# Fitting a nanobody to a basic, proline-rich surface

How does a binder grip a surface where prolines and aromatic rings lie among lysines and arginines? It must cover the nonpolar patches while leaving charges and backbone groups either solvated or paired. That is the problem at this site on a DUF4326 domain-containing protein from Rhodobacterales.

Target: MSPKRIQMTRQKPWRHEHPDAVIVARPSKWGNPFKIGAARCSRRGGTYLEERVKDAETAVRFFRDMLSYQKRPYPSQEEIAAELRGRDLACWCPLDQPCHADVLLELANRDA

Starting nanobody: EVQLVESGGGLVQAGGSLRLSCVASGITSDLFFMAWYRQPPGNERDWVATIIGGSTDYADSVKGRFTVSRDNAKNTLYLQMNSLEPEDTATYYCWDWPRNIWGQGTLVTVSS

Backbone model:
């Protein structure tokens, strides 16, 4: 069985069916730091530029971009694999919506 | 406009302690994913510490001597620096990673 994303709900006893799942929702360090409605800034020639996180797709894209070009301060690929490889990842996001947990699944299980 | 302002730097004898503060102003940040960096004179910025949610991580050179914490009620990130060494001399910066905003820095000078 390949590791998968688990939706946390109060209606289902997901912990009993997935005792090894890792919660990747905030306030876990694996939570997505890019909140809908928040902004990410850049500076070009002293000019402040801003891009807002308008929806879940944007939040996931920003999360993926963060992981693609920074070694620090986010946990390394080795740390992601060591803690998350082979584990189901639990988050509040509906399974039919974009979620950063899917990015973590991809990275943690690469070359597995 | 969100700004980060570092303070608490100064001249201190080797073996001493300092606490740096990083106050977020403007739009309230949740300080979920914050980092400290330092730039020694004539050198590049080096990663010092990260706080993501409730988890912290440190560069090997400061582990056991430095502690990062935050107080969301005051929108403040702290860096407690103990057992300071001359090699800790640098300008220290806080970084709000998801917003990509840096402070202006606070100078720490450690004399032998």
């Amino acid at each position: 069985m390949s590791p998968k994303r688990i939706q946390m709900t109060r209606q289902k006893p997901w912990r009993h069916e997935h005792p090894d799942a890792v919660i990747v929702a905030r306030p876990s360090k694996w939570g997505n730091p890019f909140k809908i409605g928040a902004a990410r800034c850049s500076r070009r020639g002293g000019t402040y530029l801003e891009e807002r996180v308008k929806d879940a797709e944007t939040a996931v894209r920003f999360f993926r971009d963060m992981l693609s070009y920074q070694k620090r301060p986010y946990p390394s690929q080795e740390e992601i694999a060591a803690e998350l490889r082979g584990r189901d990842l639990a988050c509040w996001c509906p399974l039919d919506q974009p979620c950063h947990a899917d990015v973590l699944l991809e990275l943690a299980n690469r070359d597995a | 406009e969100v700004q980060l302002v570092e303070s608490g730097g100064g001249l201190v004898q080797a073996g001493g302690s300092l606490r740096l503060s990083c106050v977020a102003s403007g739009i309230t940040s949740d300080l979920f994913f914050m980092a400290w960096y330092r730039q020694p004179p004539g050198n590049e910025r080096d990663w010092v510490a990260t706080i993501i949610g409730g988890s912290t991580d440190y560069a090997d050179s400061v582990k056991g001597r430095f502690t990062v914490s935050r107080d969301n009620a005051k929108n403040t990130l702290y860096l407690q620096m103990n057992s300071l060494e001359p090699e800790d001399t640098a300008t220290y910066y806080c970084w709000d990673w998801p917003r990509n905003i840096w402070g202006q820095g606070t100078l720490v000078t450690v004399s032998s």

All structures and binding changes here are computational predictions, not experimental observations. Each step edits the working design, meaning the best nanobody so far. Numbering is sequential rather than by antibody convention, and residues belong to the binder unless marked as the target's.

## 1. F33P, I52L and S55L

Phe33 in CDR1 lies against target Pro33, Met66, Pro73 and Tyr74. In CDR2, Ile52 touches target Lys29 and Tyr74, and Ser55 meets the same lysine. Together, the edits are predicted to impair binding severely. No reliable pose emerges, and losing the aromatic ring is a plausible but unisolated cause.

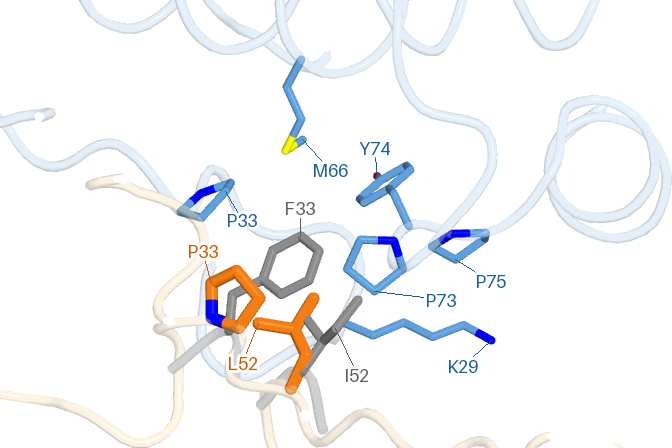
I52L and F33P on the earlier pose, with old side chains gray, new ones orange and target residues, including Lys29, Pro33 and Tyr74, blue. These views use one predicted model apiece and draw its polar contacts as dashes; the text follows the consensus of the predictions, so the two can differ.

## 2. S55G, D57E and R99N

Ser55 touches target Lys29, Asp57 sits near the like-charged target Glu79, and Arg99 in CDR3 pairs backbone to backbone with target Cys41. The predicted effect is strongly negative.

Gly55 loses steady contact, Glu57 remains near the acid, and Asn99 still bonds to the cysteine's backbone. The pose shifts, costing Trp97 and Asn100 their hydrogen bonds to target Arg40 and Cys41, which suggests a loosened CDR3.

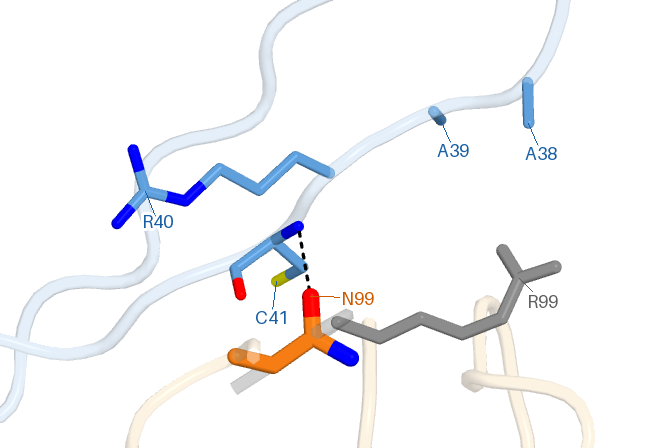
R99N beside target Ala39, Arg40 and Cys41.

## 3. A35L

Ala35 rests its methyl group on target Pro73. The leucine variant underperforms in silico. Leu35 only grazes the proline, Thr50 stops packing against it, and Phe33 leaves target Met66. The added bulk probably disturbs its neighbours' fit.

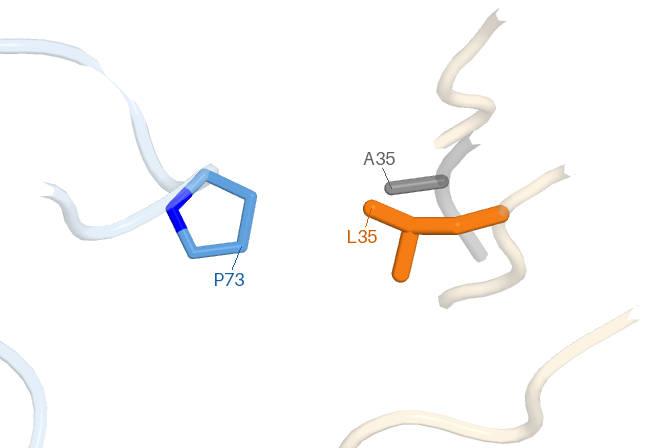
A35L next to target Pro73.

## 4. F32W

Phe32 in CDR1 covers target Arg26, Pro27, Gly31 and Pro33. Tryptophan here is predicted to improve binding, and it joins the working design.

Trp32 keeps that packing and hydrogen-bonds to the backbone of target Pro27, so the gain may come from the indole NH, a donor phenylalanine lacks. Elsewhere, framework residues Tyr37 and Arg45 gain hydrogen bonds to target Lys71, and Glu44 forms a salt bridge with it.

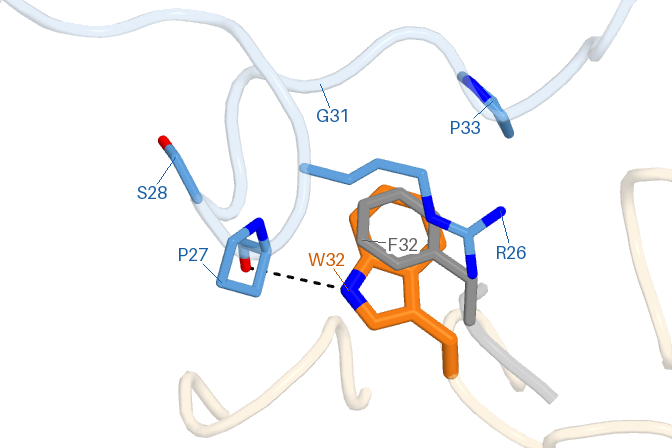
F32W among target Arg26, Pro27, Gly31 and Pro33.

## 5. W32H

Trp32 spans that patch and bonds to target Pro27. Histidine is expected to hurt considerably. It retains only packing against that proline, while Phe33 trades target Met66, Pro73 and Tyr74 for target Arg26 and Gly31. The smaller, more polar ring seems to leave a vacancy that draws its neighbour away.

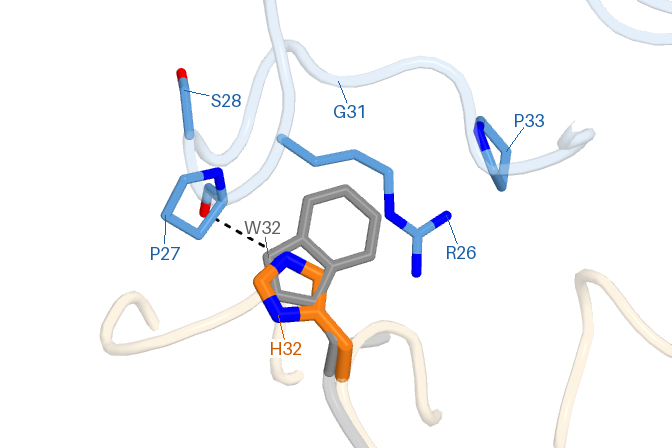
W32H with target Arg26, Pro27 and Pro33.

## 6. D57P

In the working design, Asp57 in CDR2 forms a salt bridge with target Arg72 while remaining near target Glu79. Proline is predicted to destabilize the complex greatly.

Pro57 makes no lasting contact, and framework Trp47 also loses the arginine. The forfeited charge pair, perhaps along with proline's backbone restriction, apparently outweighs any relief from repulsion.

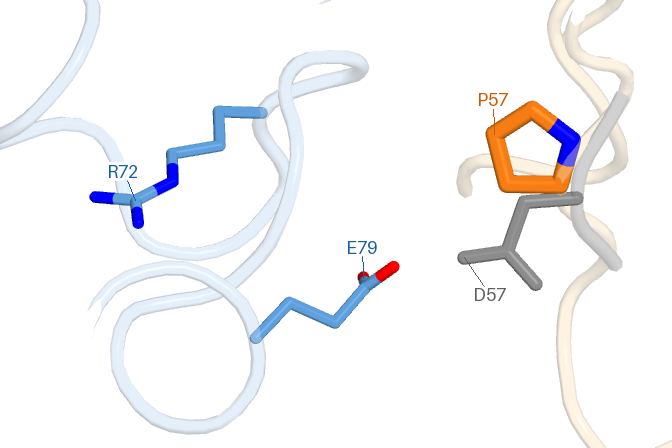
D57P near target Arg72 and Glu79.

## 7. T50S

Thr50 in CDR2 presses against target Pro73 and hydrogen-bonds to its backbone. Serine underperforms badly in silico, with no dependable pose. Because serine keeps the hydroxyl, threonine's methyl group probably matters, either by filling space or by orienting that hydroxyl.

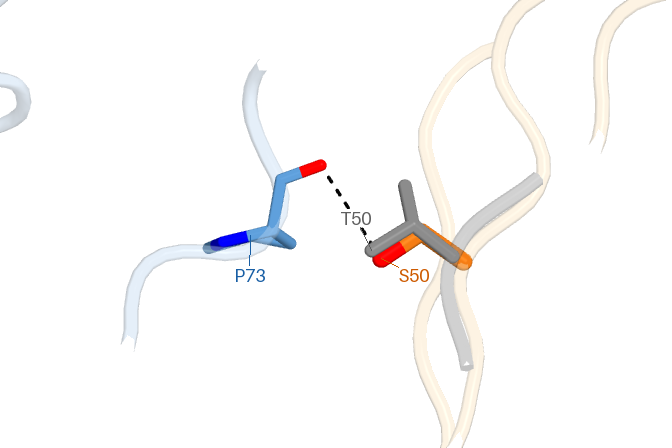
T50S beside target Pro73.

## 8. A35G, I52D and R99F

Ala35 now just brushes target Pro73, Ile52 contacts target Lys29 and Tyr74, and Arg99 pairs with the backbone of target Cys41. The predicted effect is heavily negative. The binding geometry is uncertain, though putting a carboxylate where isoleucine packed could carry a desolvation cost.

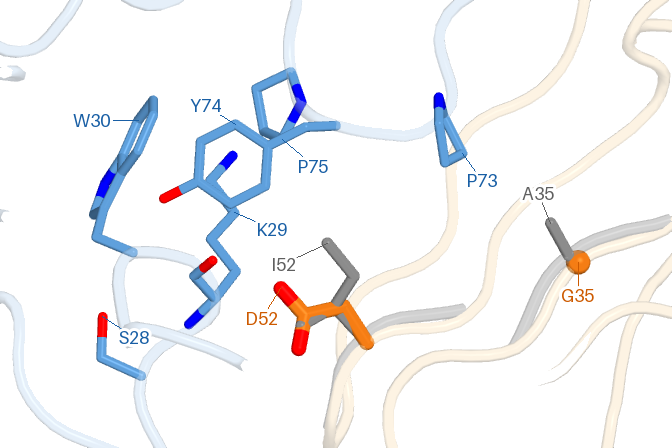
I52D and A35G laid onto the earlier pose, with target Lys29, Pro73 and Tyr74.

## 9. D57E, P98L and N100G

Asp57 pairs with target Arg72. In CDR3, Pro98 touches target Pro33 and bonds through its backbone to target Arg40, while Asn100 contacts target Arg40 and Cys41. These edits are expected to hurt substantially, and the complex has no trustworthy pose. Removing proline and adding glycine may make CDR3 too flexible.

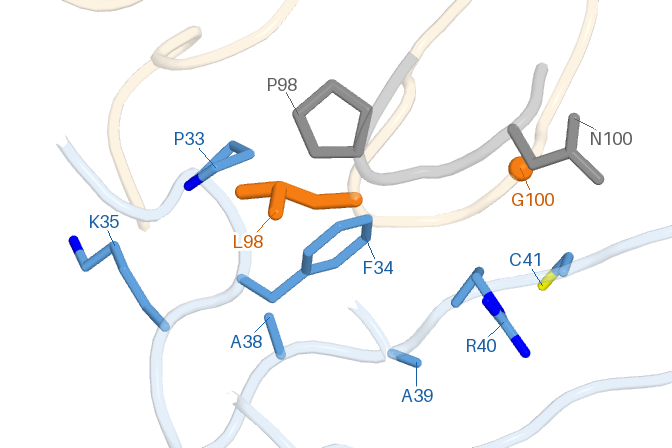
P98L and N100G near target Pro33, Phe34, Arg40 and Cys41.

## 10. F33Y, D57E and P98L

Phe33 occupies the nonpolar patch around target Met66, Asp57 engages target Arg72, and Pro98 meets target Pro33 and Arg40. The combination is predicted to impair binding sharply. No contacts can be assigned reliably, so a buried tyrosine hydroxyl is only one possible explanation.

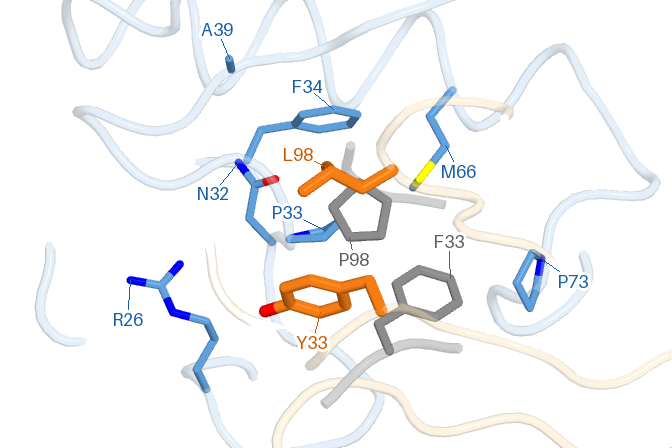
F33Y and P98L with target Pro33, Phe34, Met66 and Pro73.

## 11. F33L, R99D and I101N

Phe33 fills that same patch, while Arg99 and Ile101 hold target Cys41 through backbone pairing and packing, respectively. In silico, the variant underperforms by a wide margin and cannot be placed with confidence. Reduced nonpolar surface in both loops may be responsible.

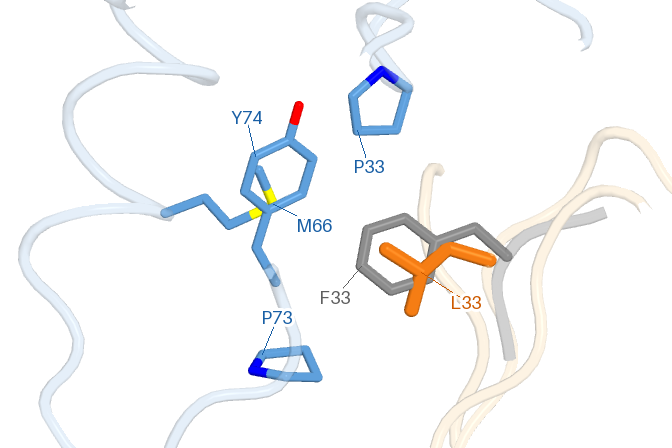
F33L on the earlier pose, among target Pro33, Met66, Pro73 and Tyr74.

## 12. I52E, G53N and P98I

Ile52 lies against target Lys29 and Tyr74, Gly53 skims target Pro27, and Pro98 contacts target Pro33 and Arg40. This set is predicted to destabilize the complex markedly, leaving its pose unresolved. Besides adding charge at a packing position, it replaces glycine and proline, whose unusual backbone preferences may shape the loops.

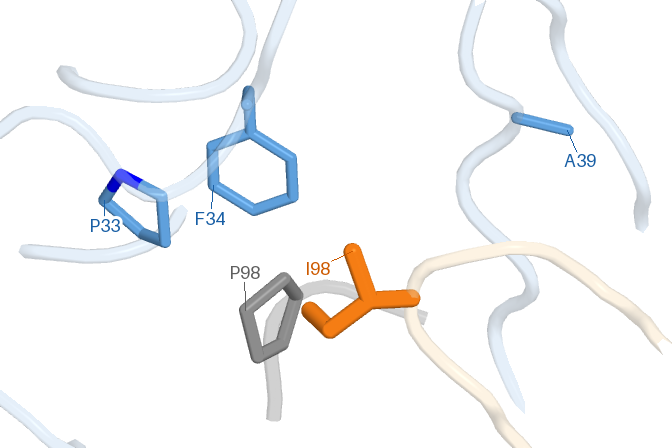
P98I beside target Pro33, Phe34 and Ala39.

## 13. W32I, A35W and I52W

Trp32 covers the patch around target Pro27, Ala35 grazes target Pro73, and Ile52 meets target Lys29 and Tyr74. The predicted effect is large and negative, with no credible pose. Crowding at position 35 would fit step 3, but the other edits could contribute as much.

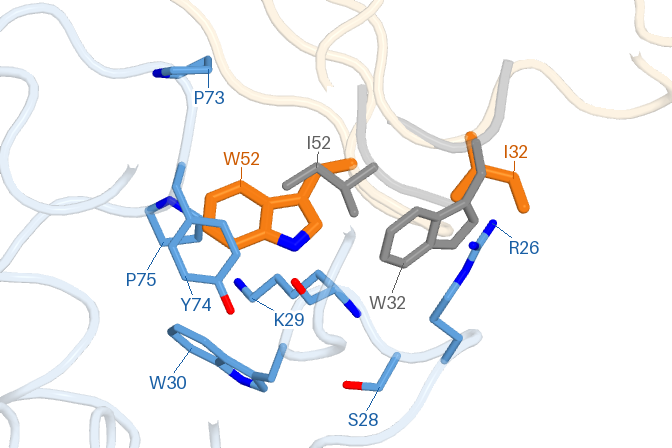
I52W and W32I overlaid on the earlier pose, near target Arg26, Lys29 and Tyr74.

## 14. W32F, S55D and W97I

Trp32 bonds to target Pro27, Ser55 touches target Lys29, and Trp97 in CDR3 leans on target Met66, Tyr69 and Pro73. The variant outperforms in silico and becomes the working design.

Asp55 adds a salt bridge to target Lys29. Ile97 still packs against target Met66 and Pro73, its backbone bonds to target Arg40, and Trp95 now reaches that proline too. Phe32 gives up the indole's hydrogen bond. Since step 4 favored tryptophan, the gain likely comes from the new charge pair, the repacked CDR3 or both.

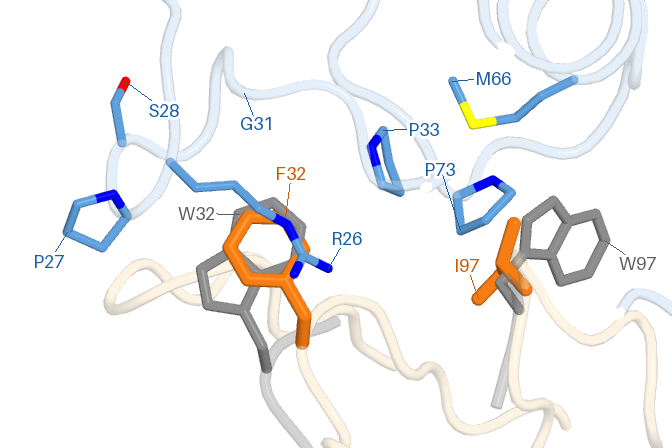
W32F and W97I with target Arg26, Pro27, Met66 and Pro73.

## 15. F32L, P98T and I101G

Phe32 contacts target Arg26, Pro27 and Pro33, Pro98 rests on target Pro33 and Phe34, and Ile101 touches target Cys41. The edits are expected to hurt greatly.

Leu32 keeps only target Pro27 and Gly101 disengages, although Thr98 preserves its packing and pairs with the cysteine's backbone. The binder shifts, separating Phe33 from target Met66 and Pro73, and Trp47 from target Arg72. New contacts at the binder's N-terminus apparently cannot compensate.

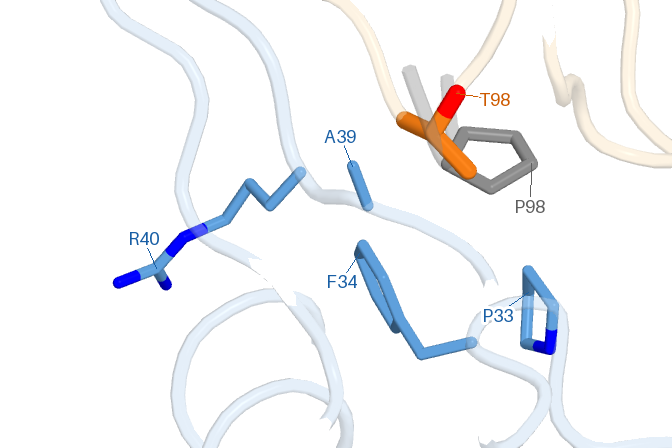
P98T near target Pro33, Phe34 and Arg40.

## 16. F33Y, I52F and P98F

Phe33 sits in the patch around target Met66, Ile52 meets target Lys29 and Tyr74, and Pro98 touches target Pro33 and Phe34. Enlarging all three is predicted to impair binding severely. No convincing pose results, so overcrowding remains a guess.

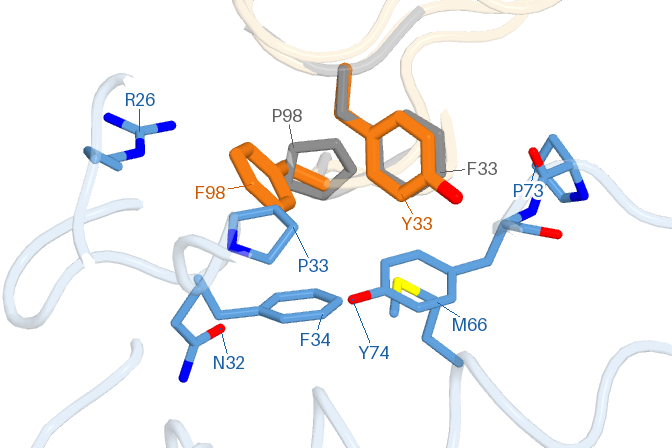
F33Y and P98F on the earlier pose, with target Pro33, Phe34, Met66 and Tyr74.

## What the predictions favor

The best design comes from step 14: EVQLVESGGGLVQAGGSLRLSCVASGITSDLFFMAWYRQPPGNERDWVATIIGGDTDYADSVKGRFTVSRDNAKNTLYLQMNSLEPEDTATYYCWDIPRNIWGQGTLVTVSS

With position 32 back to phenylalanine, it differs from the start only by S55D and W97I, yet far outperforms it in silico.

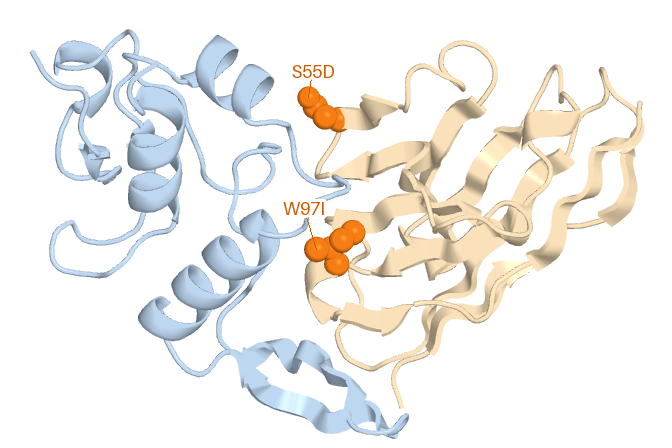
The final complex, with the target pale blue, the binder pale orange and the S55D and W97I side chains as orange spheres.

The predictions favor a closely fitted nonpolar centre. Position 32 suits phenylalanine or tryptophan over target Pro27. Around target Pro73 and Tyr74, they favor Phe33, a small Ala35, and the branched Thr50 and Ile52, while isoleucine suffices at 97. Pro98 through Ile101 hold the target's Arg40–Cys41 strand with packing and backbone hydrogen bonds, though these positions were only edited in combinations.

Around that centre, the modelled interface pairs acids with bases: Asp30, Glu44, Asp55 and Asp57 meet target Arg26, Lys71, Lys29 and Arg72, respectively.

The clearest things to avoid are histidine at 32, leucine at 35, serine at 50 and proline at 57, each predicted to hurt on its own. Combined edits also argue, less directly, against acids or aromatics at 52 and against replacing Phe33 or Pro98.